Ferrous iron transport protein A from Bacillota posed a problem of mixed chemistry. Its binding site combined an exposed strand edge, hydrophobic side chains from that strand and the nearby helices, and flanking charges of both signs. A binder had to cover the nonpolar surface without burying polar groups unpaired.

Target sequence: MGRLRKRKGNAVAAEHKSLADSHVGDRGQISGFSTYEPKKIRKLMSLGIYPGLLIRLLQVFPAYVFQVGFTQFAVDREIAQEIQVTLTADRP

Starting nanobody (VHH) sequence: QVQLQESGGGLVQAGGSLRLSCAASGRTDSINSMGWFRQAPGKEREFVAAVQLSGGLTYYADSVKGRFTISRDNAKNTVFLQMNSLKPEDTAVYYCAGSSIDVIPLGASLYEYWGKGTQVTVSS

In silico complex, binder last:
Amino acid sequence: MGRLRKRKGNAVAAEHKSLADSHVGDRGQISGFSTYEPKKIRKLMSLGIYPGLLIRLLQVFPAYVFQVGFTQFAVDREIAQEIQVTLTADRP
Amino acid sequence: QVQLQESGGGLVQAGGSLRLSCAASGRTDSINSMGWFRQAPGKEREFVAAVQLSGGLTYYADSVKGRFTISRDNAKNTVFLQMNSLKPEDTAVYYCAGSSIDVIPLGASLYEYWGKGTQVTVSS
């Protein structure tokens, strides 16, 4: 679903990417998951990760550290790749 | 019911080493991450280190990175904390903690199972 955007946005163009491809300090909203497996979706939701929630990437090495609400988690890249985000802090 | 039992605490001079162990017993199949928190007098309990049991991911607080090493023995449901180059500021009660979450939570509130703690005292 988060496929192509036809609009050539200029002001506040949202950037869709995985958390794993984001940069430290990036902020955004969770837009979805890259997996459709029910077990993986349940795992992500057990962390409190739902579409619409704000997420902030704090560290990428040696583990991905991110914050949702007041909760921080360290995950490997595979989990970070499954979290899709719409970034609002993308600055040229 | 899950029980966590720490061992290995004690008194050591600065620069010394200690190895903590945490044995999990009971219904351990629900534990997916294990680690260590510590609490010094008058301070809040803080994250030290943890390991994701299924994937082996480890994570360390900045204050212990390079000095402490977490490892596991999955056959015995035991996690170890090798503490090297100890400093007086490492003095605390060290608690083993377990979580059903199959990543590494950094907050104590996401760990369901706790040991009684073992005292580590580092003299200057």

The structures were models, and each change in binding was calculated rather than measured. Numbering ran sequentially along each chain, without an antibody scheme.

At the start, binder CDR3 lay along the strand, with backbone hydrogen bonds from I104 to target A74 and from L106 to target Q72. Binder V103, P105 and L110 gathered around target F73, while CDR2 reached target V65 and A74 through D76. Each round modified the incumbent, the best design up to that point.

## Round 1: CDR1 and CDR3

With N32G, V103I, P105S and G107S, computed binding went down sharply. No reliable complex emerged. Binder V103 and P105 had both touched target F73, whereas N32 and G107 had made little or no contact. Giving up proline may have loosened the loop, but the four swaps could not be separated.

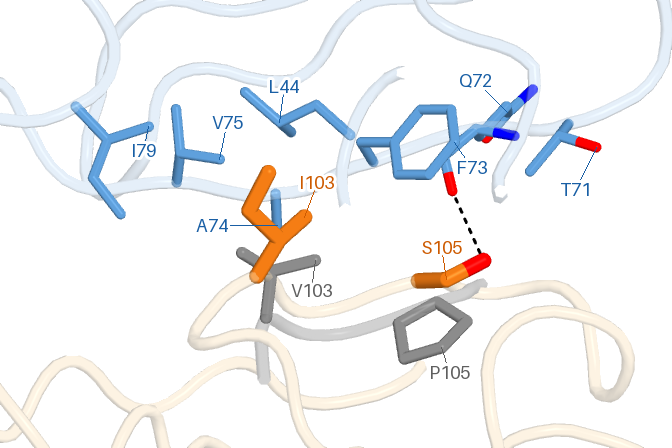
Binder V103I and P105S near target F73, V75 and I79, with old side chains gray, new ones orange and target residues blue. Only one of the repeated predictions is pictured each time, with dashes for its possible hydrogen bonds; the description keeps to bonds found in a majority of the models.

## Round 2: Along CDR3

D102E, I104V, P105L and L110T scored far below the incumbent, and the pose became uncertain. The replaced residues had supplied a salt bridge to target K43 and packing against target T71, F73 and A74. Even the conservative swaps changed reach or bulk, so any of them could have contributed.

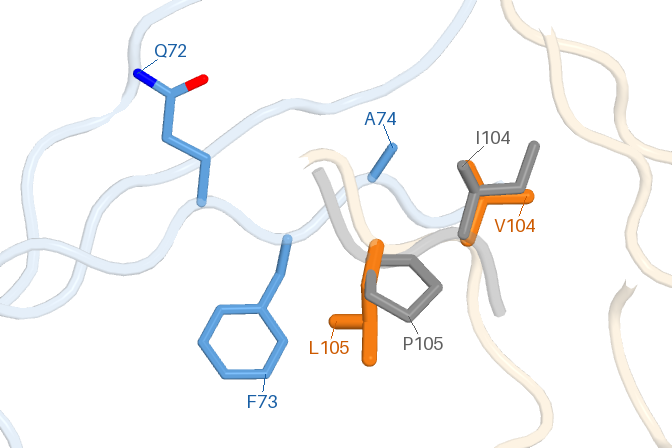
Binder I104V and P105L beside target Q72, F73 and A74.

## Round 3: Two tyrosines

I101Y and V103Y were predicted to impair binding. In CDR3, Y101 kept target L47 and added F73, while Y103 kept target L47 and V75 but traded F73 for I79. The rings found partners, though their bulk and hydroxyls may have suited this nonpolar patch poorly.

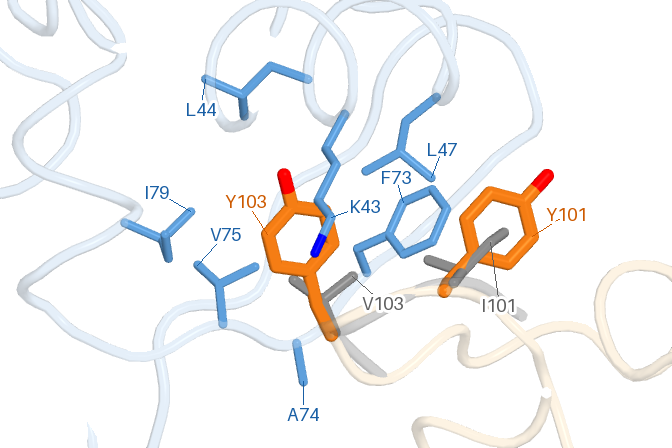
Binder I101Y and V103Y among target L47, F73, V75 and I79.

## Round 4: Position 57

Predicted affinity decreased steeply with L57A alone. This CDR2 leucine had rested against target V75 and D76, and with alanine the nanobody could not be placed reliably. A methyl group probably lacked the reach to support this end of the interface.

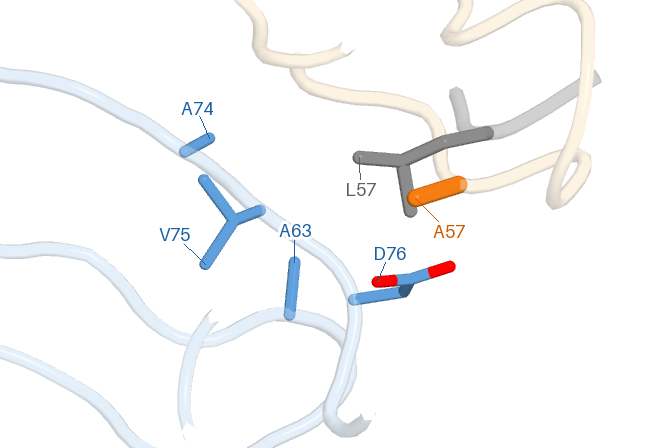
Binder L57A near target A63, V75 and D76.

## Round 5: Larger CDR3 residues

V103Y, I104M, L106F and G107Q were predicted to diminish binding greatly. The affected stretch had run along target Q72 through V75 and included both backbone hydrogen bonds. Crowding was a plausible cause, but the model was too uncertain to locate it.

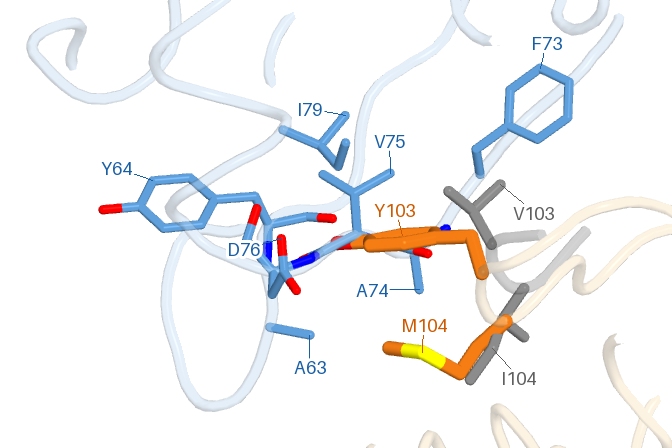
Binder V103Y and I104M, overlaid on the earlier pose, near target F73, A74 and V75.

## Round 6: CDR2 and the strand edge

The combination of L53G, I104V, L106I and S109D scored far below the incumbent and gave no dependable pose. Binder L53 and S109 had lacked steady target contacts, while I104 and L106 had paired with the strand. Reshaping that pair may have mattered, as may altering the loops' own support.

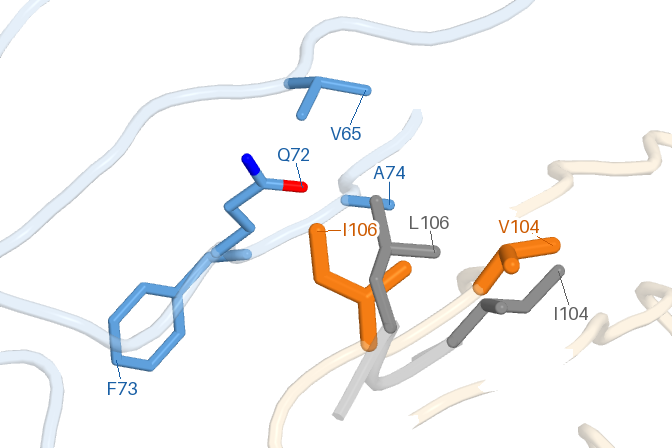
Binder I104V and L106I beside target V65, Q72, F73 and A74.

## Round 7: Position 103

V103L by itself sent computed binding far down. Binder V103 had fitted against target L47, F73 and V75, but leucine yielded no trustworthy arrangement. Since both residues are hydrophobic, shape was the likelier issue: valine branches at the beta carbon, which favors an extended backbone, and leucine branches farther out.

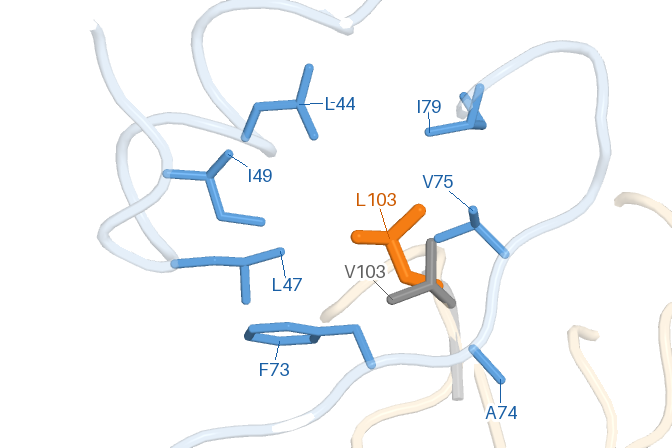
Binder V103L among target L47, F73, V75 and I79.

## Round 8: Position 107

Predicted affinity decreased with G107H. The CDR3 glycine had only grazed target Q72, whereas histidine lay against target T71 and Q72 and hydrogen-bonded to the Q72 backbone. These added contacts did not explain the loss.

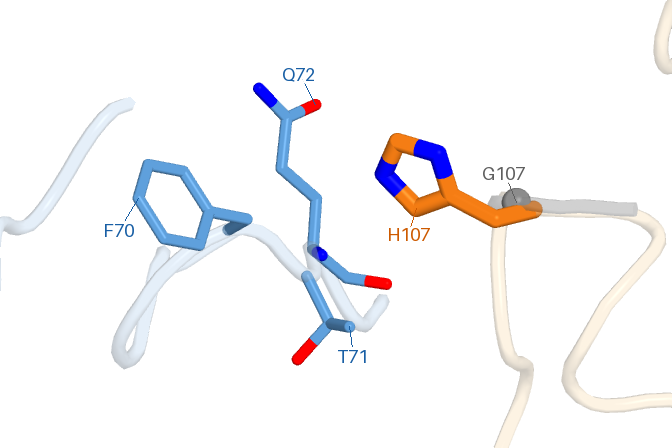
Binder G107H beside target F70, T71 and Q72.

## Round 9: CDR2 and position 106

Q52L, L57I, Y59H and L106I together were predicted to impair binding. Binder I57 and I106 preserved their predecessors' contacts, and L52 gave up a faint touch on target D76. Binder H59 kept target A74 but lost the tyrosine's packing on target V65 and its hydrogen bond to target Q59. That was the clearest structural loss, although it was not tested alone.

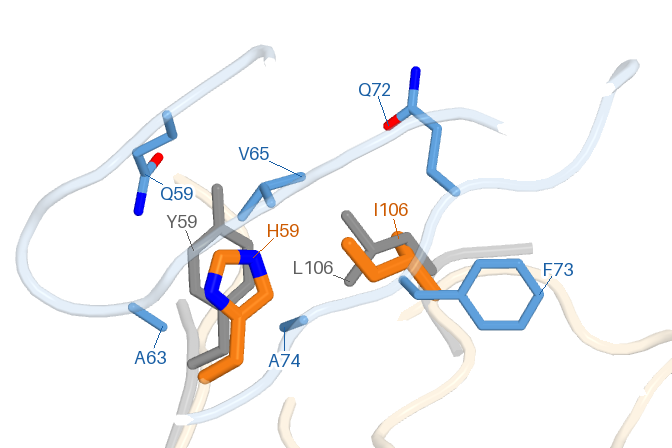
Binder Y59H and L106I near target Q59, V65, F73 and A74.

## Round 10: Both flanks of CDR3

With S100D and L110G, computed binding went up, and both swaps entered the incumbent. Binder S100 had made no steady contact, but D100 met target K43 through packing, a salt bridge and a backbone hydrogen bond. G110 surrendered the leucine's contacts with target T71 and F73 and only brushed L47.

Elsewhere, binder Q52 gained a hydrogen bond to target D76, L57 reached target A63 and I101 reached target K43, while binder Y59 lost its bond to target Q59. Charge pairing was an attractive explanation, but the glycine may also have let the loop settle.

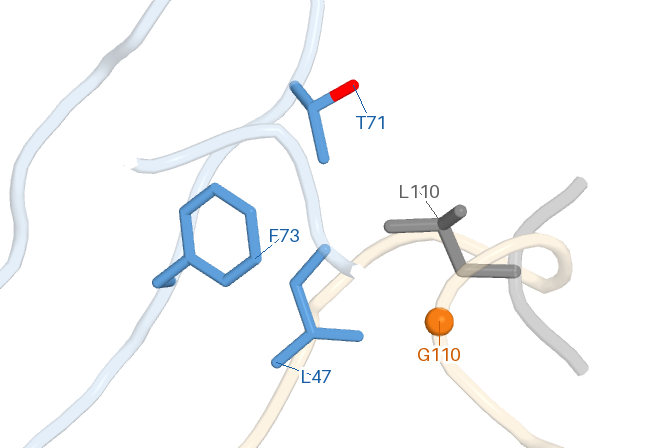
Binder L110G near target L47, T71 and F73.

## Round 11: Positions 104 and 106

I104A and L106V caused a large decrease in predicted affinity, leaving the pose unresolved. The original binder residues had both hydrogen-bonded to the target strand and packed against it. The swaps preserved the backbone groups, which suggested that side-chain bulk at one or both positions helped hold the pairing.

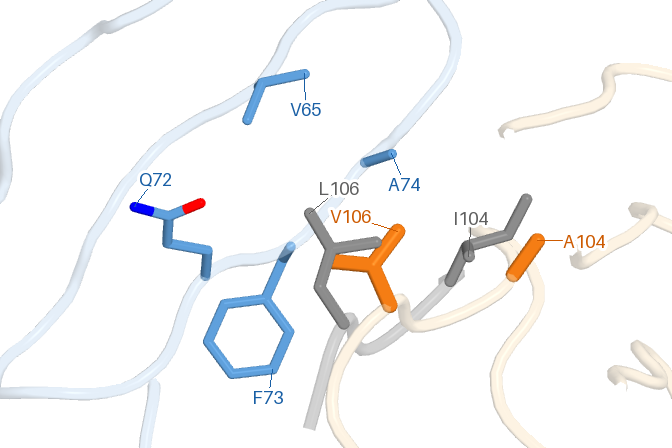
Binder I104A and L106V, overlaid on the earlier pose, beside target V65, Q72, F73 and A74.

## Round 12: Three valines and a leucine

L57V, D100L, I104V and L106V scored far below the incumbent. No convincing complex formed in the model. The set removed the binder D100 charge facing target K43 and shortened three side chains lying along target Q72 through D76, so several losses may have accumulated.

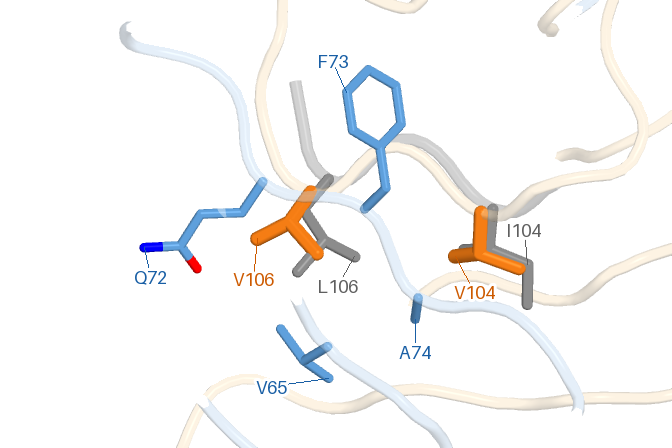
Binder I104V and L106V next to target V65, Q72, F73 and A74.

## Round 13: Both loops

S54R, G55S, V103I and G107N were predicted to boost binding, and all four were carried forward. In CDR2, two previously unengaged positions reached the target: R54 formed salt bridges with D76 and E78, and S55 touched D76. Binder Q52 also gained a bond to the target D76 backbone, while Y59 lost contact with target A63.

In CDR3, I103 kept target F73 and V75 and added L44 and I79, plausibly filling more space while retaining beta branching. Binder N107 touched target T71 and bonded to the Q72 backbone. No swap could take sole credit, and V103I had also been part of the losing set in round 1.

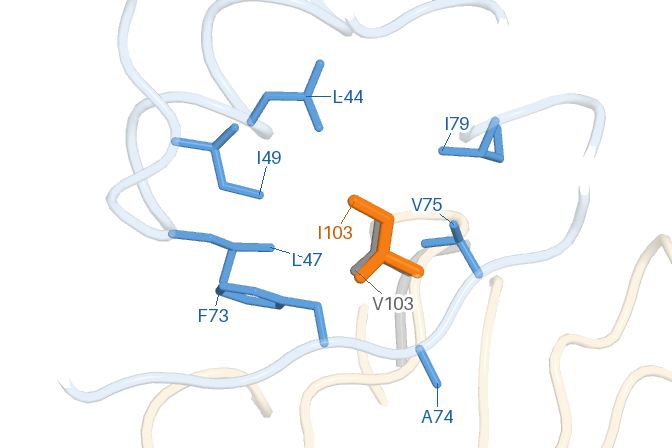
Binder V103I among target L44, F73, V75 and I79.

## Round 14: Position 105

Computed binding went down with P105R. Binder P105 had touched only target F73, and arginine added target L47 and T71. The broader contact may not have repaid the loss of proline's rigidity or the cost of a charge beside nonpolar residues.

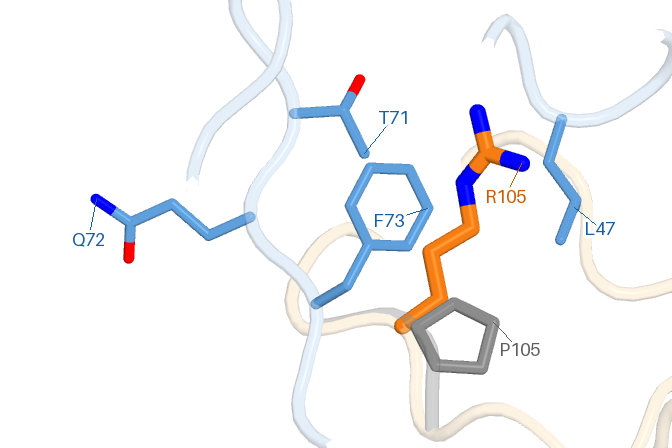
Binder P105R near target L47, T71 and F73.

## Round 15: Position 99

S99L increased predicted affinity and joined the incumbent. The CDR3 serine had no steady partner, whereas leucine rested on target L47. Binder I101 let go of that same residue, and binder L106 and N107 lost target F73 and T71, respectively. Better hydrophobic cover of the helix probably outweighed those losses.

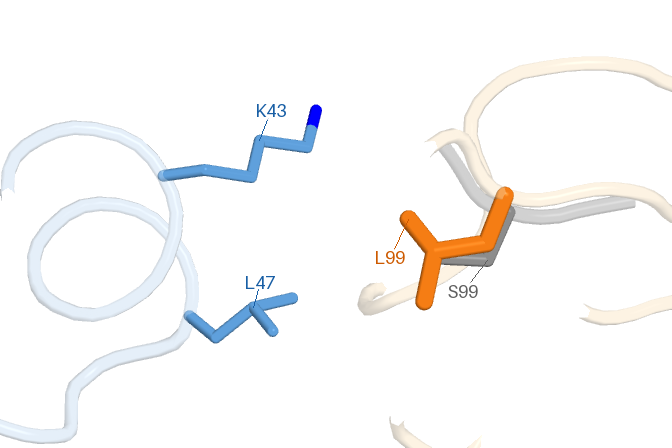
Binder S99L beside target K43 and L47.

## Round 16: CDR2 and the helix face

R54G, S55G, L99Y and I101E were predicted to diminish binding severely. Binder G54 lost the salt bridges to target D76 and E78, G55 still skimmed D76, and Q52 lost its bond to the D76 backbone. Binder Y99 kept target L47 and bonded to the K43 backbone, while E101 kept target K43 without a salt bridge and lost L44.

Added packing by binder I103, L106 and N107 did not compensate. Losing the arginine and placing an acid near hydrophobic surface were both plausible costs.

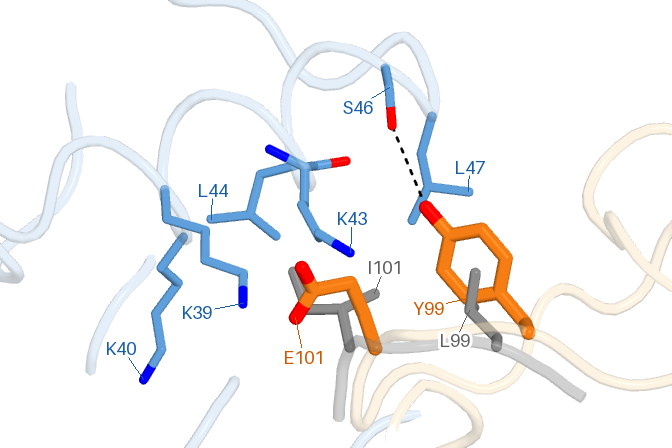
Binder L99Y and I101E near target K43, L44 and L47.

## Round 17: Four separate positions

Computed binding went down heavily with L57V, D100L, I104Y and G110T, and the placement was unreliable. Binder L57 had covered target A63, V75 and D76, D100 had paired with target K43, I104 had held target A74, and G110 had hardly touched the target. The first two swaps recurred from round 12, but again neither was isolated.

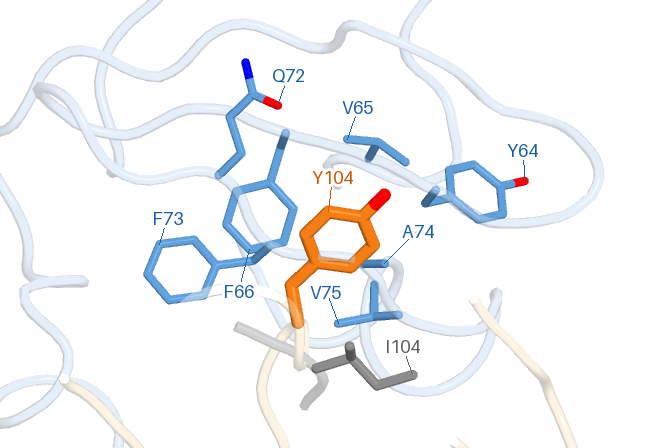
Binder I104Y, overlaid on the earlier pose, near target V65, F73 and A74.

## Round 18: Position 52

Q52K scored below the incumbent. In CDR2, the glutamine had packed on target D76 and bonded to its backbone, and lysine replaced this with a salt bridge. Binder R54 lost its bridge to target E78 and D102 lost target I79, although L106 and N107 regained strand contacts. The two neighboring positive charges may have competed for the same acidic patch.

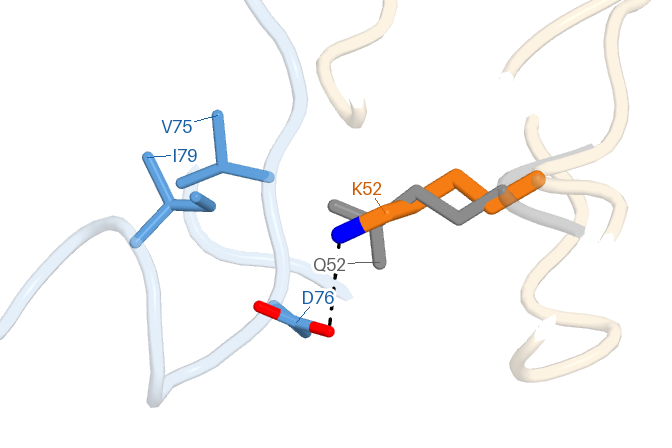
Binder Q52K near target V75, D76 and I79.

## The resulting design

The round 15 design was the best overall, with predicted binding far above the start and a confidently modelled interface. It carried S54R, G55S, S99L, S100D, V103I, G107N and L110G.

Final sequence: QVQLQESGGGLVQAGGSLRLSCAASGRTDSINSMGWFRQAPGKEREFVAAVQLRSGLTYYADSVKGRFTISRDNAKNTVFLQMNSLKPEDTAVYYCAGLDIDIIPLNASGYEYWGKGTQVTVSS

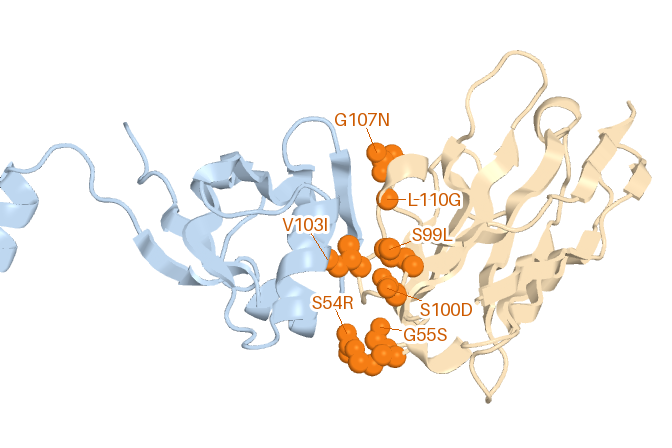
The final complex, with the target pale blue, the binder pale orange and side chains that differ from the start as orange spheres.

## What the target wanted

The predictions favored a CDR3 paired with the target strand, through binder I104 at A74 and L106 at Q72, with P105 against target F73. Beside it, they favored beta-branched I103 against target L47, F73, V75 and I79, and aliphatic L99 and I101 on target L47 and L44. In CDR2, binder L57 covered target A63, V75 and D76, and Y59 covered target V65 and A74.

Around this core, the favored design placed acids, binder D100 and E112, at target K43, and binder R54 at target D76 and E78, with neutral Q52 bonding to the D76 backbone. Support for D100, R54 and I103 came from grouped swaps, and only L99 was an isolated gain.

Single swaps argued against alanine at binder position 57, leucine at 103, arginine at 105, histidine at 107 and lysine at 52. Every set that altered I104 also scored far lower, though none changed it alone. Extra contacts were a poor guide to computed binding, which appeared to depend more on side-chain shape and well-placed charge.